# An antibody Fv against a bacterial DUF3253 protein

The binder covered a largely acidic surface of helices and neighbouring loops on a bacterial DUF3253 domain-containing protein. All structures and effects described here came from computation, not from experiment.

Target: MTDPHAISATIDALLAERASGKTICPSEVARKLGGEAWRDLMQPVRDVAAERSDAGELEVTHRGEKVDPRNPGGPIRLGRPGGV

Starting Fv: VH: EVQLVQSGAEVKKPGASVKVSCKASGYTFTNYRYHWVRQAPGQGLEWIGYISPYLGTITYARKFQGRVTMTADTSTSTVYMELSSLRSEDTAVYYCARTLSRRPRALPYWGQGTLVTVSS VL: DVQVTQSPSSLSASVGDRVTITCRSSQSLLFSGGENRLSWYLHKPGKAPQLLIYEASNRASGVPDRFSGSGSGTDFTLTISSLQPEDFATYYCQQTYSAEGTFGQGTKVEIK

Structure prediction before any mutation:
């Protein structure tokens, strides 16, 4: 069972590698953590993103607009709150 | 049956701290979020913050940032709210409340409330 | 900052009256998936608040049919179709669009 804290830490690490205002996609997180089984991590990554987005720790967007990662209407991006 | 049972009433002096407990029962503790809301005499409902035991994520209202600490103890299925540097305007009934799931922020389940009185 | 403001602050009504309470948000509470992040509560002195409506229009379990919610975006309405004696209370809207779950200032409904 994949530890949600490991997923959360991986999101932070990837965002820390990015310049201010840059975003990552959920598949980057899944691939970094899951290797060949990365597709199995896609839903867990979305679940962690939803928890953190609800808490204001993470911003989830689609085409630059803030969305609920549970029903986004399309592909999402994960970013720092306020674009920083 | 879902229950949220809060600790008893408290009387405090200005400058002290208070820690209110809220014991959850009837369901898996980590599947839900726990909010704290207060009502001072003659005032409306005021949201203080929430904690999610799933990741330990926490959000505090800006008004309370720096004075409030929320914790969760999964071994006892209990959430805590500690408010420091108490003032007379912190006199209120403090409620804990639980979400329906980890998703919606709507609060269908509430504790019985804890009266905290701050007086000199 | 997401702010919500209720109207009116108070009202008096008779049993059987249709009552409407409005909640206006400083910004849209609608997510792209069609979900409005707005809930309604009933609160009586000495009791815990009771959830009435979530996501603008969904009635919570055990809430009587006379309570309904409507609206989208920035403007929301709670309607009580036929006021009952037990409906004497203060009503609150709450936005949950932002990380802070801000409540409106409340609307006191008094029975004549």
């Amino acid at each position: 069972m994949t530890d949600p804290h490991a997923i959360s830490a991986t999101i932070d690490a990837l965002l820390a590698e990015r310049a201010s205002g840059k975003t990552i996609c959920p598949s980057e997180v899944a691939r970094k953590l899951g290797g060949e089984a990365w597709r199995d991590l896609m839903q867990p990554v979305r679940d962690v993103a939803a928890e953190r987005s609800d808490a204001g720790e993470l911003e989830v967007t689609h085409r630059g607009e803030k969305v609920d990662p549970r029903n986004p209407g399309g592909p999402i991006r994960l970013g720092r709150p306020g674009g920083v | 049956e879902v229950q949220l049972v809060q600790s008893g009433a408290e009387v405090k002096k200005p400058g002290a701290s208070v820690k209110v407990s809220c014991k959850a029962s009837g369901y898996t503790f980590t599947n839900y979020r726990y909010h704290w809301v207060r009502q001072a005499p003659g005032q409306g409902l005021e949201w203080i913050g929430y904690i999610s035991p799933y990741l330990g994520t926490i959000t505090y209202a800006r008004k309370f940032q720096g004075r409030v600490t929320m914790t969760a103890d999964t071994s006892t299925s209990t959430v805590y709210m500690e408010l420091s540097s108490l003032r007379s305007e912190d006199t209120a009934v403090y409620y804990c409340a639980r979400t329906l799931s980890r998703r919606p922020r709507a609060l269908p389940y509430w504790g019985q409330g804890t009266l905290v009185t701050v007086s000199s | 900052d997401v702010q919500v403001t209720q109207s009116p602050s108070s009202l008096s009504a008779s049993v059987g009256d249709r009552v409407t309470i409005t909640c206006r948000s400083s910004q849209s509470l609608l997510f792209s998936g069609g979900e409005n992040r707005l809930s309604w509560y009933l609160h009586k002195p000495g009791k815990a608040p009771q959830l009435l409506i979530y996501e603008a229009s969904n009635r919570a379990s055990g809430v009587p049919d006379r309570f309904s919610g409507s609206g989208s975006g920035t403007d929301f309405t709670l309607t009580i179709s036929s006021l009952q004696p037990e409906d004497f209370a203060t009503y609150y809207c709450q936005q949950t669009y932002s990380a802070e779950g801000t409540f409106g200032q409340g609307t006191k409904v008094e029975i004549k």

HC and LC mark the binder's heavy and light chains, and unprefixed residues belong to the target. Numbering is sequential along each chain.

## CDR-L1 and the loop around V67

Step 1 made LC S32V, at a serine that only grazed V67, N71 and P72. After this substitution, the predicted affinity was much higher, and the variant became the running best. Valine lay against V67 and D68, probably offering a better nonpolar fit. The pose also shifted: E57 gained a salt bridge from HC R33 and a hydrogen bond from HC Y50, while HC S52 lost its hydrogen bond to E51.

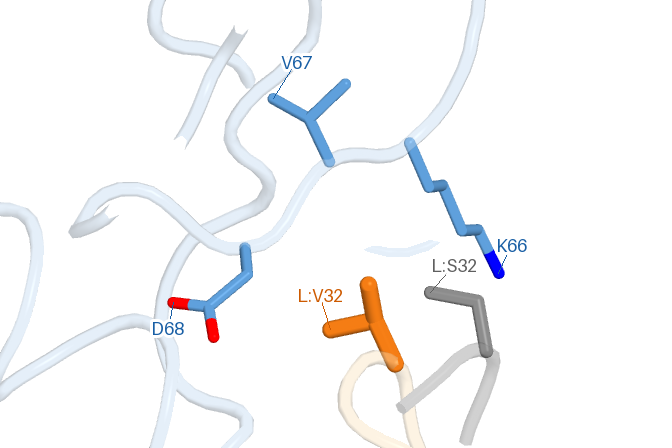
LC S32V beside K66, V67 and D68, with the old binder laid onto the new pose (old side chain gray, new orange, target blue). Only one of the repeated predictions is pictured each time, with dashes for its possible hydrogen bonds; the discussion ignores those that don't recur across predictions.

## CDR-H2 and the helical face

Step 2 paired HC Y50H with HC R102N. The tyrosine had leaned on and hydrogen-bonded to E57, and the arginine had formed a salt bridge with E51. This was likely a poorer binder than the running best. Histidine kept only the hydrogen bond and asparagine scarcely reached E51, so either loss may have mattered.

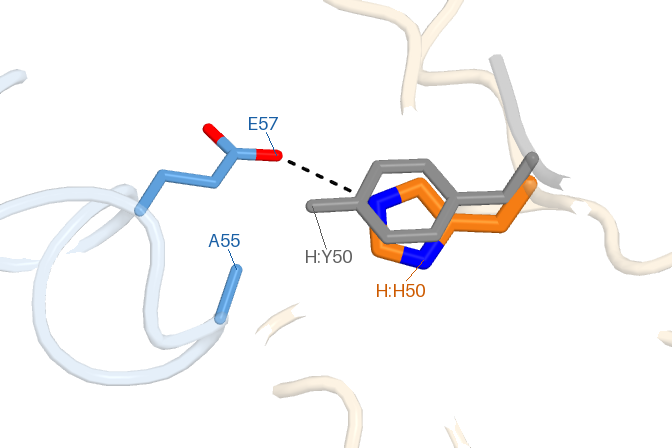
HC Y50H beside A55 and E57.

Step 3 combined HC Y54W with LC V32G, replacing a tyrosine that met P4, H5 and E51 and the valine on V67 and D68. Under these substitutions, modelled binding was worse. Tryptophan spread over P4, D47, V48 and E51, and glycine made a backbone hydrogen bond with K66. The pose moved and HC R33 and HC Y50 left E57, which may have outweighed the new contacts.

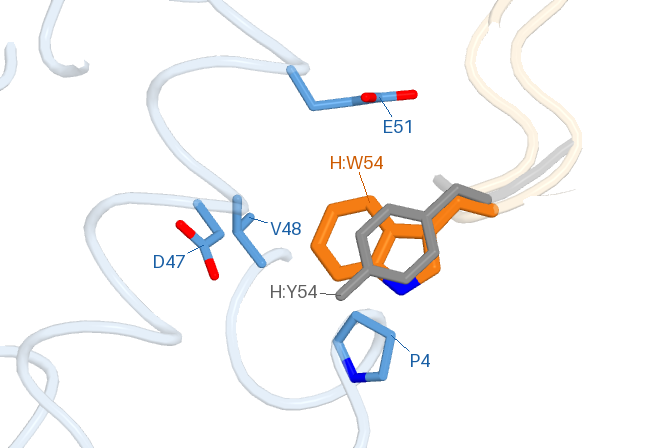
HC Y54W beside P4, D47, V48 and E51, with the old binder laid onto the new pose.

Step 4 tried HC L55I, again with LC V32G. The leucine had nestled among P4, V48, E51 and R52. Afterwards, the expected affinity was much lower. Isoleucine met P4, H5 and E51, glycine had no stable contact, and the same E57 bonds disappeared as the pose shifted. Both glycine variants moved this way, suggesting that valine helped hold the pose.

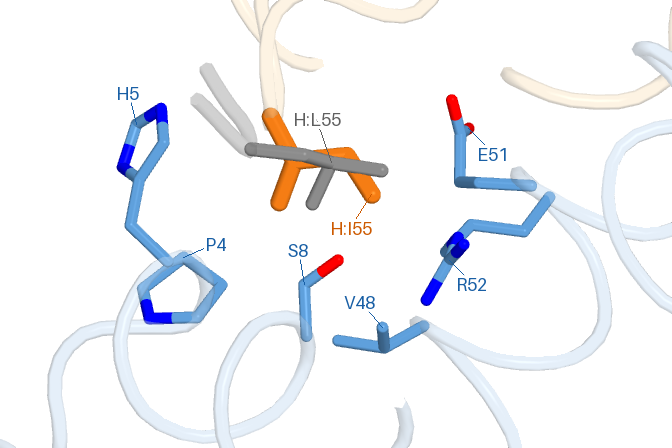
HC L55I among P4, H5, S8, V48, E51 and R52.

Step 5 made HC Y54R and HC P104I. The tyrosine had contacted P4, H5 and E51, while the proline had no lasting partner. The result was likely a better binder than the running best, and both substitutions were carried forward. Arginine stayed on P4 and formed a salt bridge with E51, whereas isoleucine found no stable contact. Charge pairing was a plausible cause, but this step did not separate the two.

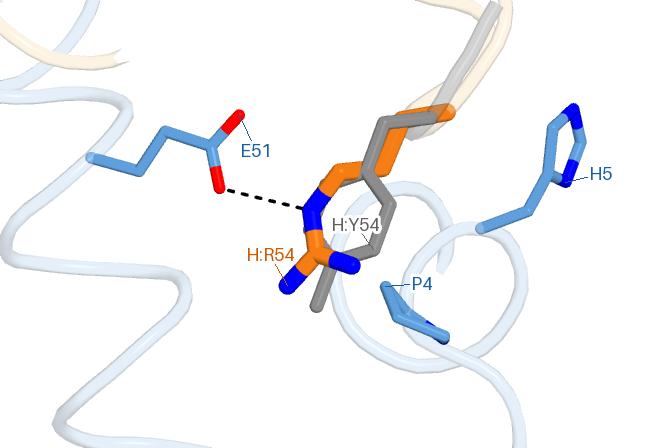
HC Y54R beside P4, H5 and E51.

## The acidic stretch from E51 to E57 and its flanks

Step 6 joined HC R102N to LC V32N. The arginine had rested on E51, and the valine on K66, V67 and D68. Under this pair, computed binding was worse. HC N102 hardly met E51, and LC N32 hydrogen-bonded to the V67 backbone but left K66 and D68. The polar bond apparently did not repay the lost packing.

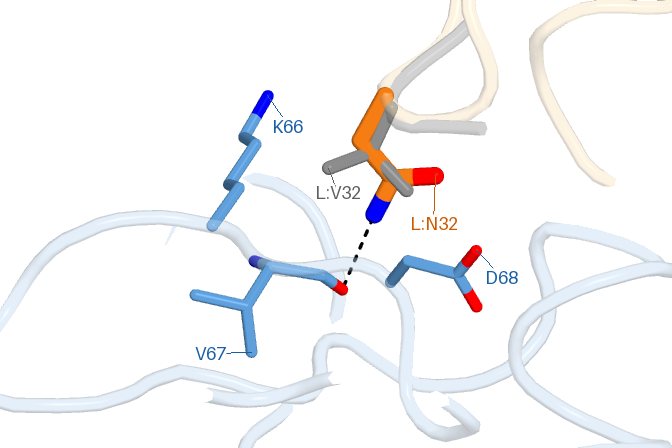
LC V32N beside K66, V67 and D68.

Step 7 made HC R54Y and HC R105Q. The first arginine had engaged P4 and E51, and the second had hydrogen-bonded to the A55 backbone. After both changes, predicted affinity was about the same, and neither was kept. Tyrosine still touched P4 and E51, and glutamine touched A55. HC R102 took up a salt bridge with E51, possibly compensating.

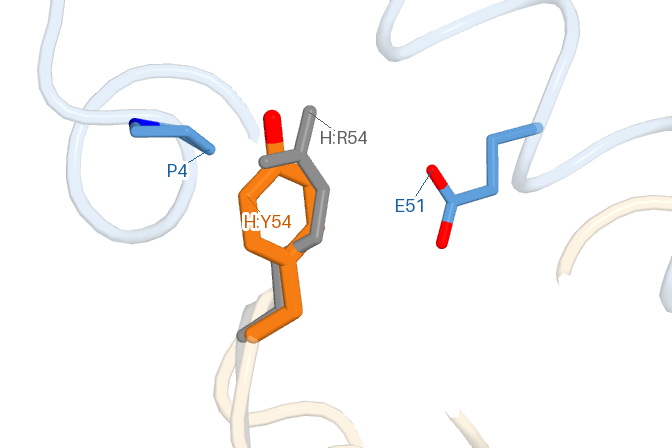
HC R54Y beside P4 and E51.

Step 8 introduced HC R105W and LC V32K, replacing the arginine on A55 and the valine on K66, V67 and D68. This was likely a far poorer binder than the running best. Tryptophan met A55 without the hydrogen bond, and lysine lost D68. Added bulk or a positive charge beside K66 could have been responsible.

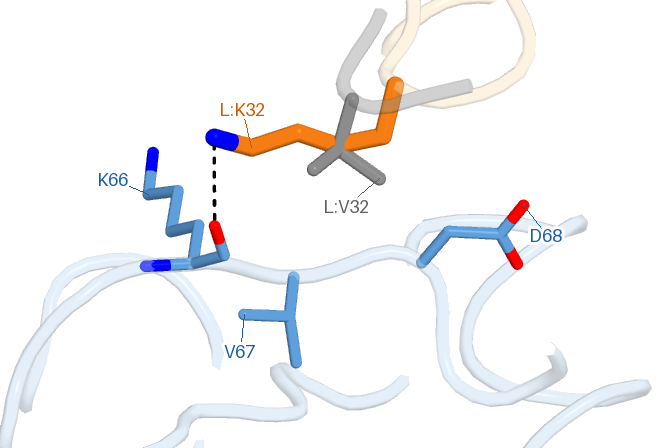
LC V32K beside K66, V67 and D68.

Step 9 tested HC R33N with LC A99N. The arginine had touched A55 and formed salt bridges with E51 and E57, while the alanine skimmed A55, G56 and E57. Binding was predicted to be worse under these changes. LC N99 settled against G56 and E57, but HC N33 had no stable contact, pointing to the lost charge pairs as the likely cost.

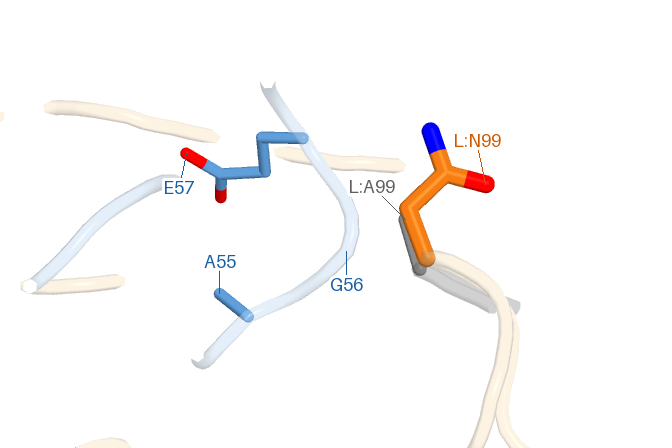
LC A99N beside A55, G56 and E57.

Step 10 combined HC R54Y and HC L55I. The arginine had engaged P4 and E51, and the leucine P4, S8, V48, E51 and R52. After the exchange, modelled affinity was lower. Tyrosine lost E51, isoleucine lost P4 and S8, and HC R33 gave up its E57 salt bridge. Isoleucine, which branches nearer the backbone, may have fitted less well than leucine.

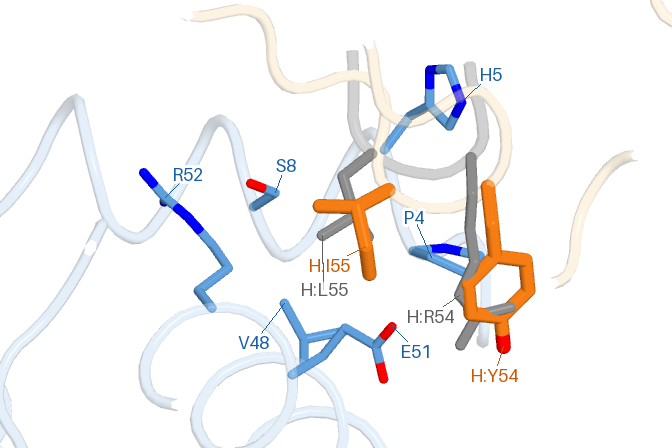
HC L55I and HC R54Y among P4, H5, S8, V48, E51 and R52.

Step 11 made HC Y50M and LC Y97E. The first tyrosine had hydrogen-bonded to E57, and the second had brushed G56 and K66. The variant was likely on par with the running best and was set aside. Methionine lay against E57 without a hydrogen bond, and glutamate only skimmed G56. Taken with step 2, this hinted that covering E57 mattered more here than bonding to it.

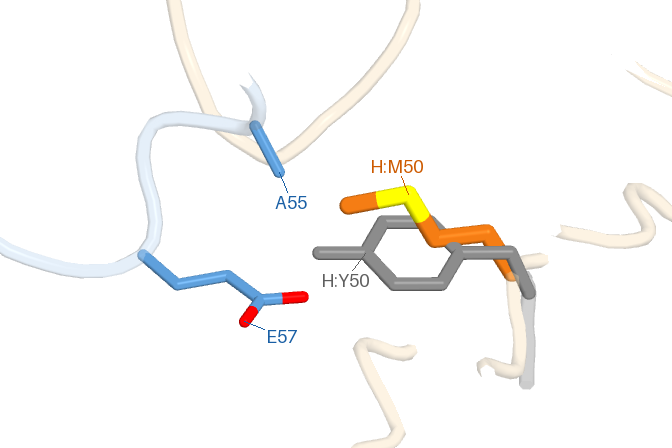
HC Y50M beside A55 and E57.

Step 12 paired HC R54V with LC R37W, replacing arginines that had engaged P4 and E51, and the D54 backbone, respectively. Under these substitutions, expected binding was much worse. Valine kept P4 and made a backbone hydrogen bond with H5 but lost E51, while tryptophan hardly reached D54. Removing two positive charges facing an acidic surface was probably costly.

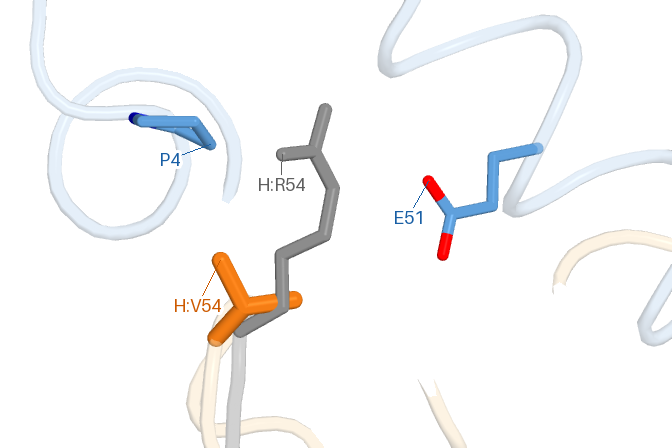
HC R54V beside P4 and E51.

## The helix at P4 and H5

Step 13 made HC G56L, at a glycine that had just reached H5. Afterwards, computed affinity was about the same, so glycine stayed. Leucine rested on H5 and HC R103 gained a salt bridge with D68, but these additions brought no evident benefit.

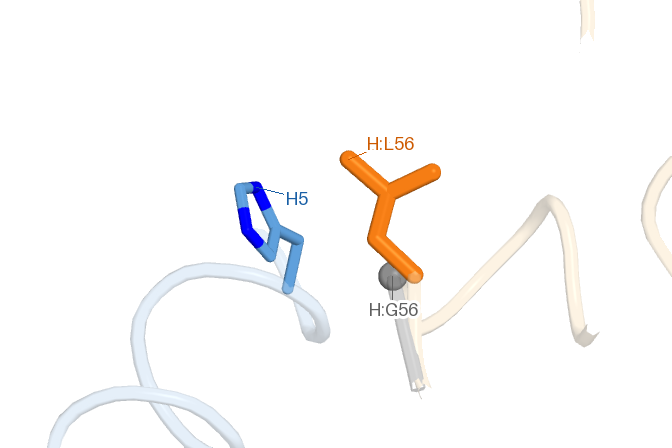
HC G56L beside H5.

Step 14 made HC R54W alone, replacing the arginine on P4 and E51. This was likely a poorer binder than the running best. Tryptophan touched both but could not pair with the glutamate's charge. Although HC R102 gained a salt bridge with E51, arginine seemed better suited to HC position 54 than a large neutral ring.

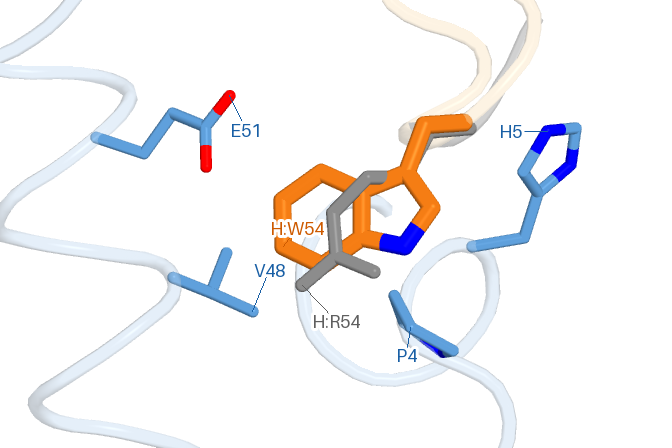
HC R54W beside P4, H5, V48 and E51.

## CDR-H3, CDR-L3 and the turn at G56

Step 15 combined HC R105Q with LC A99S. The arginine had hydrogen-bonded to the A55 backbone, and the alanine had grazed A55, G56 and E57. Under this pair, predicted binding was better, and the variant became the running best. Glutamine lay against A55 and serine against E57. LC R37 closed onto D54 and LC Y97 hydrogen-bonded to K66, although HC R33 lost its E51 salt bridge. A closer light-chain fit may have helped, but neither substitution was tested alone.

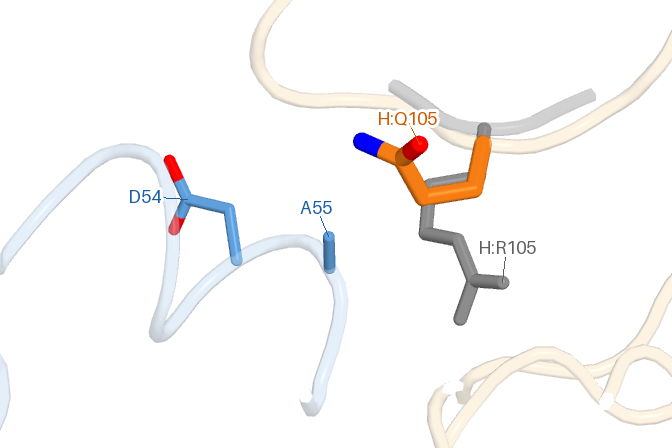
HC R105Q beside D54 and A55.

Step 16 made LC S98G, at a serine in faint contact with A55 and G56. After it, modelled affinity was about the same, and serine was retained. Glycine's contacts were equally faint. HC R33 regained its E51 salt bridge as LC R37 lost one with D54, perhaps an even trade.

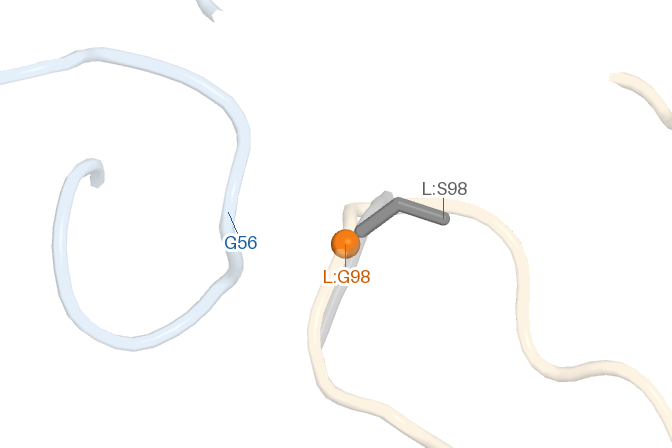
LC S98G beside G56.

## The whole interface

The best design came from step 15 and was predicted to bind far better than the start. It carried HC Y54R, HC P104I, HC R105Q, LC S32V and LC A99S.

Final Fv: VH: EVQLVQSGAEVKKPGASVKVSCKASGYTFTNYRYHWVRQAPGQGLEWIGYISPRLGTITYARKFQGRVTMTADTSTSTVYMELSSLRSEDTAVYYCARTLSRRIQALPYWGQGTLVTVSS VL: DVQVTQSPSSLSASVGDRVTITCRSSQSLLFVGGENRLSWYLHKPGKAPQLLIYEASNRASGVPDRFSGSGSGTDFTLTISSLQPEDFATYYCQQTYSSEGTFGQGTKVEIK

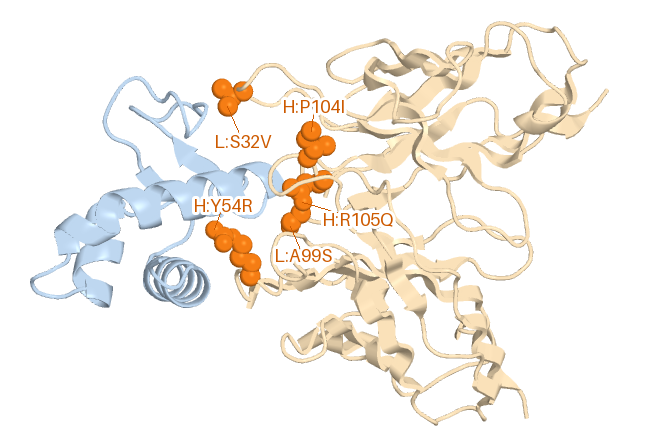
The final complex, with the target pale blue, the binder pale orange and the changed side chains as orange spheres.

The predictions favored arginines facing the acidic stretch: HC R54 at E51, HC R33 at E57 and LC R37 at D54. They also favored well-fitted aliphatic side chains, with HC L55 between the helices and LC V32 on the K66 to D68 loop. HC Y50 covered E57, where methionine appeared tolerable, and the neutral polar pair HC Q105 and LC S99 suited A55 and E57.

Single substitutions supported only the preferences for LC V32 over serine and HC R54 over tryptophan; the rest were inferred from pairs. With that caution, the predictions argued against removing the three arginines, placing isoleucine at HC 55 or tryptophan at HC 54 or HC 105, and putting glycine or a polar or charged residue at LC 32.